A tryptophan in a short loop between helices marks the binding site on the target, a C_GCAxxG_C_C family protein from Bacillota. The binder is a nanobody, numbered sequentially along its chain, as is the target.

Target sequence: MDKQRLIEDVRKKAEGYFQRGEFFCSEAVVHTINELLGWPYPAEIVRMASGFPIGVGKSGCLCGAVSGGVMALGMVYGRVHGEPMKEKMFPVAAALHDHIKELYKSTCCRVLVKDYEFASPERKAHCVRITGEVAAFIAQKLLEDEEIANKIKTLEEVASCKE

Starting nanobody: QLQLVESGGGLVQAGGSMRLSCAASGTNSPFRMGWHRQAPGKQRELVARILLLSTTYDDSVKGRFTISRDNTKNTVYLQMNSLKVEDTAVYYCAAVRMTSGGSLSDIELYWGQGTQVTVSS

Modelled complex:
């Protein structure tokens, strides 16, 4: 399994969804990570991410790519009713947030886009790039987790099985 | 219940082309999809599959076959060019997914009923 190729495919696919206008940032990240994991959740789960774009419904708050990324991390590290919080949930969510903050100096949508005209091609390209970076970072973290990487590998082996 | 609907098979002369289609119906849930084939007296083997933006092909079909999918549907295609008599087989669509049952542990694998491709010399 070529992990670097998978990471780049995830980046490009998430960027493509946003670039083509099929999804906004949060939706693109959730949908693409669901595919990487072998669709453990129905595709309709993406609707839960539809409110985060443009810093929570155009409020200029937390970047929608980061919000969608935290939702996607929940596919692996989240809990259901009756379970304790998994130890990795907060550290991995914080790692995503801090990675974007390091690269772009903020995770606040208002700050990230302050130098762009609303709806300009340059603003869209900037947010598409951030979306790709979030998706790629999540893919990298999932593939660095040996338990998760092994499950993705097993899925690939079954998909390639001979009878 | 999931049903895989294959189409496009039939008889074709060596050197010819054919396009197979497979659509998942009975559910809107997405699956990782691909093509396998089983020649007479042989085991079923992977022909092609696609994951995200990458493709995997059996060595015997590289450069001749192309897998693609509709980005908006659970539908995959197999374009088969420069067909050889050795490509004669029943072609099966496969659909695979991971379930979230306890730590992403269960894998579901489904097969179509197959479509016959016969390549005559």
């Amino acid at each position: 399994m070529d992990k670097q190729r998978l990471i780049e495919d995830v980046r490009k696919k998430a960027e493509g969804y946003f670039q083509r206008g099929e999804f906004f940032c949060s939706e693109a990240v959730v949908h693409t990570i669901n595919e990487l994991l072998g669709w453990p959740y129905p595709a309709e789960i993406v609707r839960m991410a539809s409110g985060f774009p443009i810093g929570v419904g155009k409020s200029g708050c937390l970047c929608g790519a980061v919000s969608g990324g935290v939702m996607a991390l929940g596919m692996v590290y989240g809990r259901v009713h009756g379970e304790p919080m998994k130890e990795k949930m907060f550290p991995v969510a914080a790692a995503l947030h801090d990675h974007i903050k390091e690269l772009y100096k903020s995770t606040c949508c208002r700050v990230l886009v302050k130098d762009y005209e609303f709806a300009s091609p340059e603003r869209k390209a900037h947010c598409v790039r951030i979306t790709g970076e979030v998706a790629a970072f999540i893919a990298q973290k999932l593939l660095e987790d040996e338990e998760i990487a092994n499950k993705i590998k097993t899925l690939e082996e079954v998909a390639s099985c001979k009878e | 219940q999931l049903q895989l609907v294959e189409s496009g098979g039939g008889l074709v002369q060596a050197g010819g082309s054919m396009r197979l289609s497979c659509a998942a119906s009975g559910t809107n849930s997405p699956f990782r999809m691909g093509w396998h084939r089983q020649a007479p007296g042989k085991q079923r083997e992977l022909v092609a599959r696609i994951l995200l933006l990458s493709t995997t092909y059996d060595d015997s079909v590289k450069g001749r076959f192309t897998i693609s999918r509709d980005n908006t549907k659970n539908t995959v295609y197999l374009q088969m060019n420069s067909l050889k008599v050795e490509d004669t087989a029943v072609y099966y669509c496969a659909a695979v997914r991971m379930t979230s049952g306890g730590s992403l542990s269960d894998i579901e694998l489904y097969w179509g009923q197959g479509t016959q491709v016969t390549v005559s010399s």

All structures, and all effects on binding, come from computation rather than experiment. Each mutant is made from and compared with the template, the best design up to that point.

## Ser100 to Met

In the binder's CDR3, Ser100, which rests against target Pro40 and Tyr41, becomes Met. Predicted affinity falls sharply, and the change is dropped. The mutant cannot be placed reliably on the target, perhaps because a long side chain does not fit beside this loop.

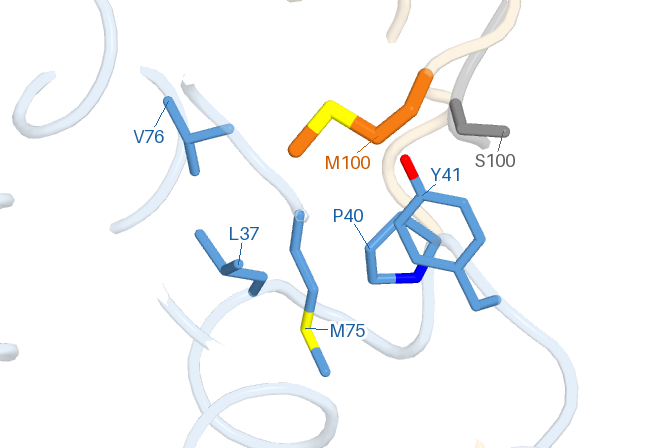
Ser100 to Met near target Pro40 and Tyr41, with the old side chain gray, the new one orange and target residues blue. The close-ups each come from a single predicted structure, whose polar contacts are dashed; the text goes by what most predictions agree on, which may be fewer bonds.

## Leu51 to Pro

Pro replaces CDR2 Leu51, which touches target Leu6. This mutant is expected to be a much weaker binder, so Leu stays. No dependable complex emerges. Proline may both shrink a hydrophobic contact and distort the CDR2 backbone.

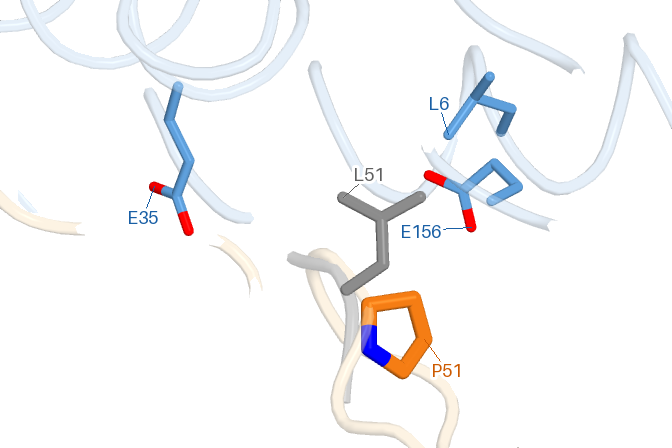
Leu51 to Pro, with target Leu6, Glu35 and Glu156.

## Leu104 to Glu and Ile107 to Tyr

Two CDR3 residues change together: Leu104, on target Pro40, becomes Glu, and Ile107, on target Thr154, Leu155 and Val158, becomes Tyr. Predicted affinity decreases greatly, and neither is kept. The binding geometry is uncertain. Either a charge beside the nonpolar proline or a bulky ring against the helix could be responsible.

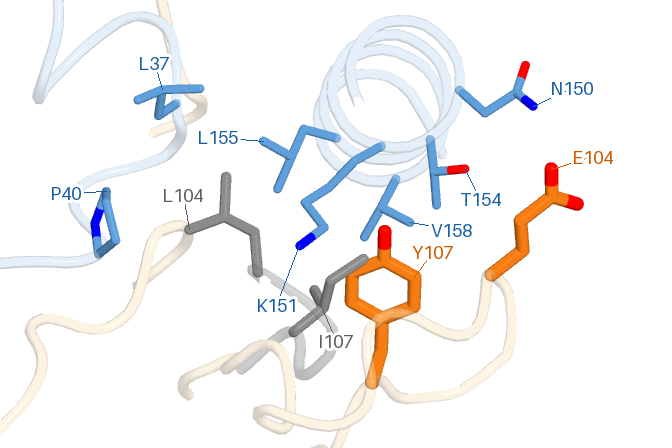
Leu104 to Glu and Ile107 to Tyr, with target Pro40, Thr154, Leu155 and Val158.

## Arg32 to Tyr

CDR1 Arg32, which lies against target Leu155 and forms a salt bridge with Glu156, becomes Tyr. A steep fall in predicted affinity leaves the template unchanged. No trustworthy arrangement is found, and tyrosine may give up the salt bridge without supplying enough in return.

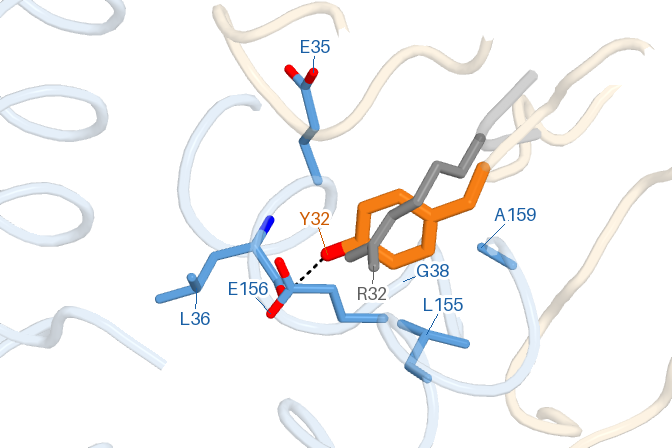
Arg32 to Tyr, with target Glu35, Leu155 and Glu156.

## Leu52 to Phe

CDR2 Leu52 contacts target Asp9, Val10, Lys13 and Glu35, and its backbone hydrogen-bonds to Glu35. With Phe here, predicted affinity is essentially unchanged, and the template keeps Leu. The ring also reaches target Leu6 and Leu36, and the backbone bond moves to Lys13. Contacts elsewhere are both gained and lost, which suggests an even trade.

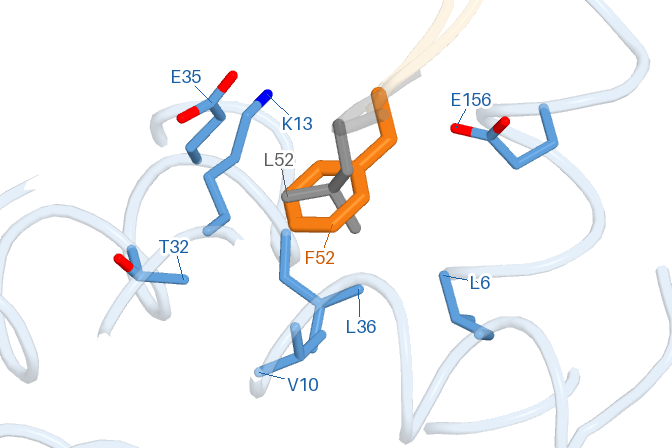
Leu52 to Phe, with target Leu6, Val10, Lys13, Glu35 and Leu36.

## Leu52 to Asn

The same Leu52, lying against target Val10 and its neighbors, now becomes Asn. Predicted affinity decreases sharply, and Leu again remains. The mutant has no well-defined placement. Since Phe is tolerated, the position probably needs hydrophobic bulk more than an exact shape.

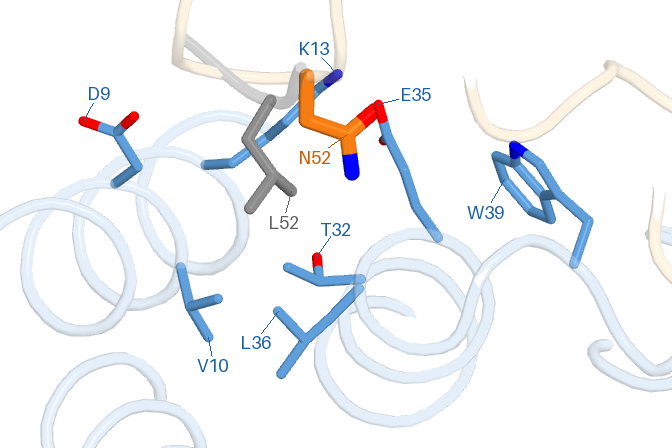
Leu52 to Asn, overlaid on the template's pose, with target Asp9, Val10, Lys13 and Glu35.

## Leu53 to Tyr

Tyr takes the place of CDR2 Leu53, which lies along target Asp9, Lys12 and Lys13. The result is expected to be a far weaker binder and is discarded. Its contacts cannot be assigned reliably, but leucine may fit the lysines' hydrocarbon stems better than a large, rigid ring does.

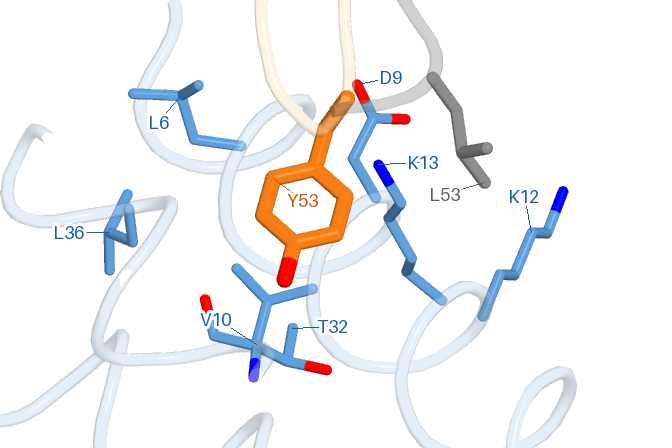
Leu53 to Tyr, overlaid on the template's pose, with target Asp9, Lys12 and Lys13.

## Pro30 to Gln

CDR1 Pro30, which touches target Trp39 and Ala43, becomes Gln. Predicted affinity rises, and this mutant becomes the template. Gln30 touches the same residues, while binder Arg97 gains hydrogen bonds to the backbone of target Trp39 and Pro40. The local contacts do not explain the gain, though removing proline may let the binder's loops settle differently.

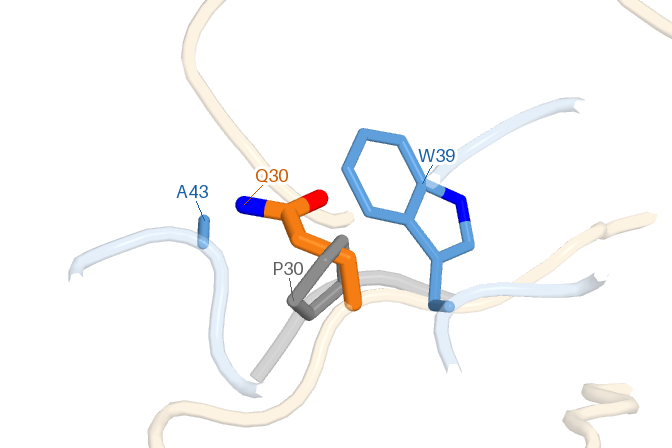
Pro30 to Gln, with target Trp39 and Ala43.

## Leu51 to Gln

Binder Leu51, the partner of target Leu6, changes to Gln. Predicted affinity falls steeply, so the template stands. The complex is again poorly defined. Gln lacks proline's backbone constraint, so lost hydrophobic packing is the simplest explanation covering both substitutions.

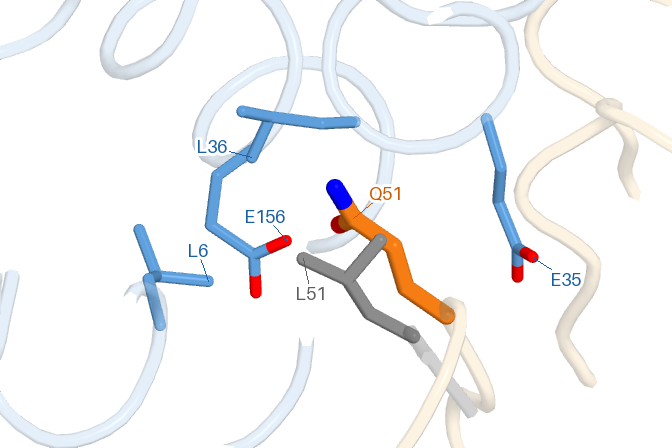
Leu51 to Gln, overlaid on the template's pose, with target Leu6, Leu36 and Glu156.

## Val96 to Ile

CDR3 Val96, which sits on target Ala159, becomes the slightly larger Ile. The decrease in predicted affinity is large, and Val is retained. Ile96 meets target Leu155 and Val158 instead, while binder Leu51 loses target Leu6 and binder Leu109 loses target Val158. The extra carbon appears to shift the wider interface.

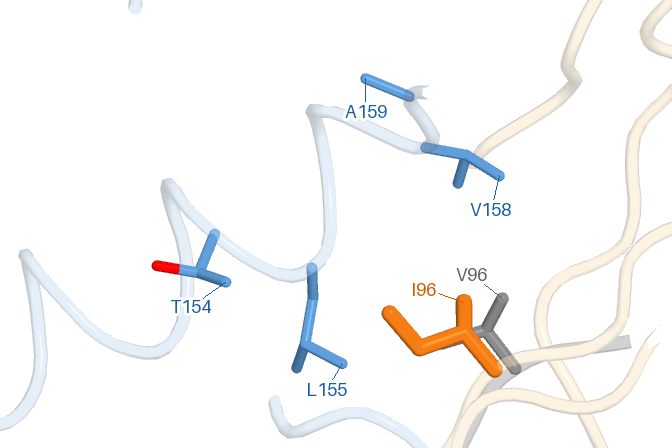
Val96 to Ile, with target Leu155, Val158 and Ala159.

## Met98 to Leu

CDR3 Met98 shares a backbone hydrogen bond with target Gly38 and contacts Gly38, Pro40, Lys151 and Leu155. When it becomes Leu, predicted affinity decreases, and the change is not adopted. The hydrogen bond survives, but packing remains only with Leu155. Methionine's longer, unbranched chain probably spans the target's loop and helix better.

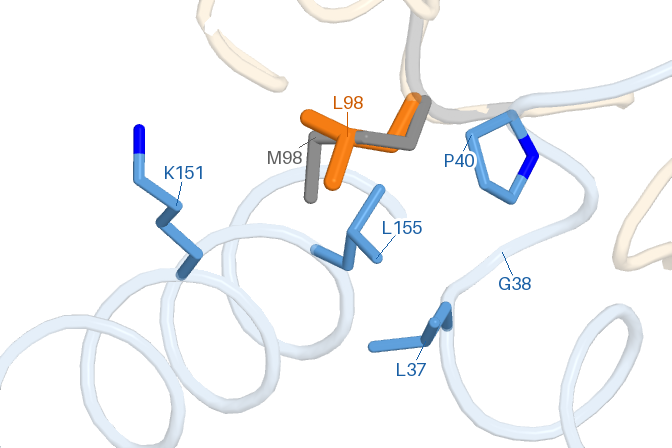
Met98 to Leu, with target Gly38, Pro40, Lys151 and Leu155.

## Met98 to Gly and Ser103 to Gly

Glycines replace both binder Met98, with its loop and helix contacts, and Ser103, which only grazes target Lys151. A much weaker binder is expected, and the template keeps both residues. No reliable binding mode appears. Lost methionine packing and a floppier CDR3 are plausible causes that this pair cannot separate.

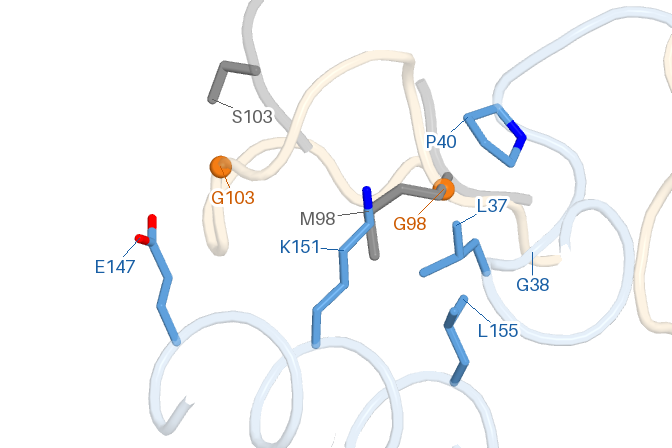
Met98 to Gly and Ser103 to Gly, with target Gly38, Pro40, Lys151 and Leu155.

## Arg32 to Trp

Binder Arg32, still on target Leu155 and paired with Glu156, becomes Trp. Predicted affinity increases, and Trp32 joins Gln30 in the template. It lies against target Gly38, Leu155 and Glu156 and hydrogen-bonds to the backbone of Glu35, while binder Arg49 gains a hydrogen bond to target Ser160. Given the Tyr result, the likely advantage is the indole's particular shape and NH donor, not aromaticity alone.

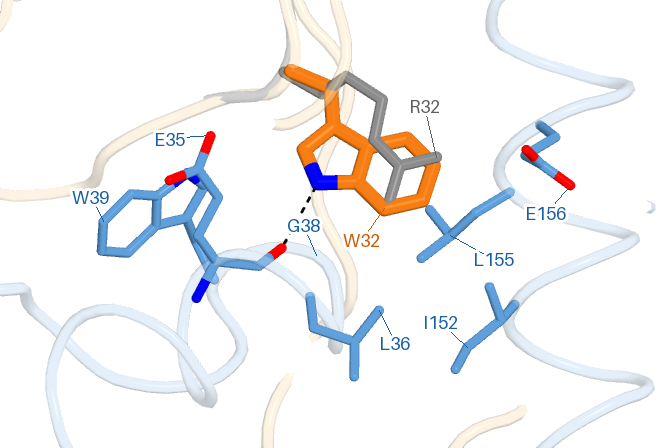
Arg32 to Trp, with target Glu35, Gly38, Leu155 and Glu156.

## Trp32 to Arg and Leu104 to Val

Binder Trp32, bonded to target Glu35, reverts to Arg, and Leu104, now touching target Lys151 and bonded to it through its own backbone, becomes Val. Predicted affinity falls, and neither change is carried forward. Arg32 recovers its salt bridge, but the bonds to target Glu35 and Ser160 disappear, and Val104 makes no lasting contact. The reversion probably contributes, as the preceding mutant suggests, while valine's share is unknown.

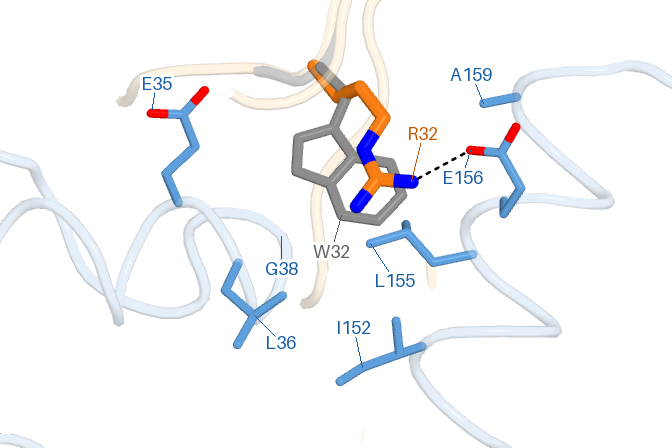
Trp32 to Arg, with target Glu35, Gly38, Leu155 and Glu156.

## Ser100 to Gly and Ile107 to Val

Binder Ser100, which touches target Pro40 and Tyr41 and bonds to the Pro40 backbone, becomes Gly. Binder Ile107, on target Thr154, Leu155 and Val158, becomes Val. This mutant is expected to be a stronger binder and becomes the template. Val107 keeps the same partners, whereas Gly100 has no stable contact and binder Arg97 loses its bond to Pro40. In exchange, the backbone of binder Gly102 bonds to target Tyr41, and binder Leu104 reaches target Ile148. CDR3 may reseat itself, but neither change can be credited alone.

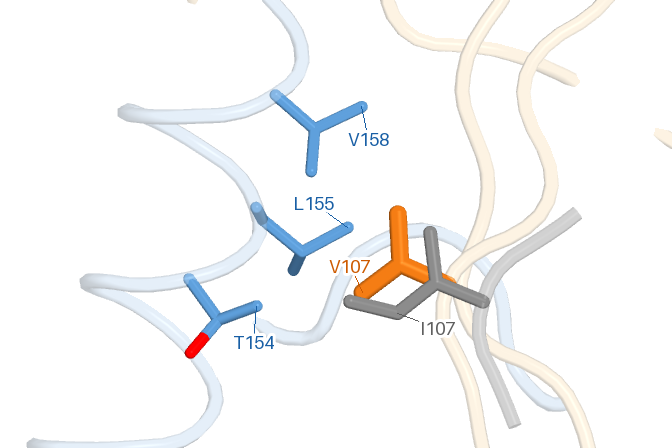
Ile107 to Val, with target Thr154, Leu155 and Val158.

## The resulting design

The best design carries Pro30 to Gln, Arg32 to Trp, Ser100 to Gly and Ile107 to Val. Its predicted affinity is far above that of the starting nanobody, and its interface is modelled with confidence.

Final sequence: QLQLVESGGGLVQAGGSMRLSCAASGTNSQFWMGWHRQAPGKQRELVARILLLSTTYDDSVKGRFTISRDNTKNTVYLQMNSLKVEDTAVYYCAAVRMTGGGSLSDVELYWGQGTQVTVSS

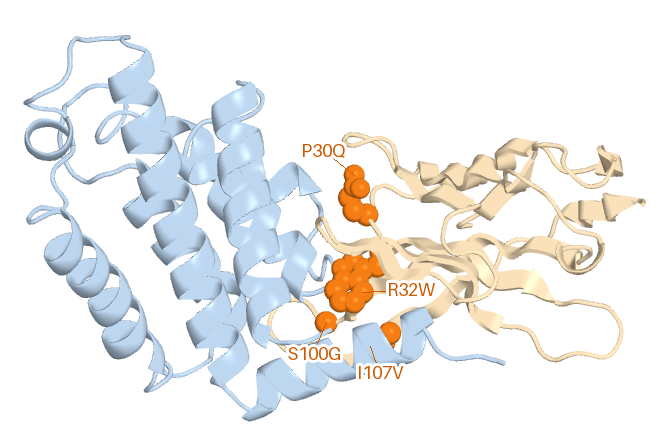
The whole final complex, with the target pale blue, the binder pale orange and side chains that differ from the start as orange spheres.

## What the target wants from a binder

The predictions favor closely fitted nonpolar side chains, supported by hydrogen bonds to the target's backbone in and near the Trp39 loop. Binder Trp32 and Met98 each link that loop to the helix bearing target Leu155. Trp is preferred to Arg at position 32, even at the cost of a salt bridge, and Met is preferred to Leu at 98. Against target Trp39 itself, Gln at binder position 30 is favored over Pro.

In CDR2, the predictions favor leucines at 51, 52 and 53 against the target helix running from Leu6 to Lys13, with Phe an equal alternative at 52. In CDR3, compact Val96 suits the surface at target Val158 and Ala159, and Gly100 with Val107 is favored as a pair, alongside a retained Leu104.

The changes to avoid, by these predictions, are polar amides at 51 or 52, Pro at 51, Tyr at 32 or 53, and added bulk at 96 or 100. Glu104 with Tyr107, and Gly98 with Gly103, are disfavored as combinations.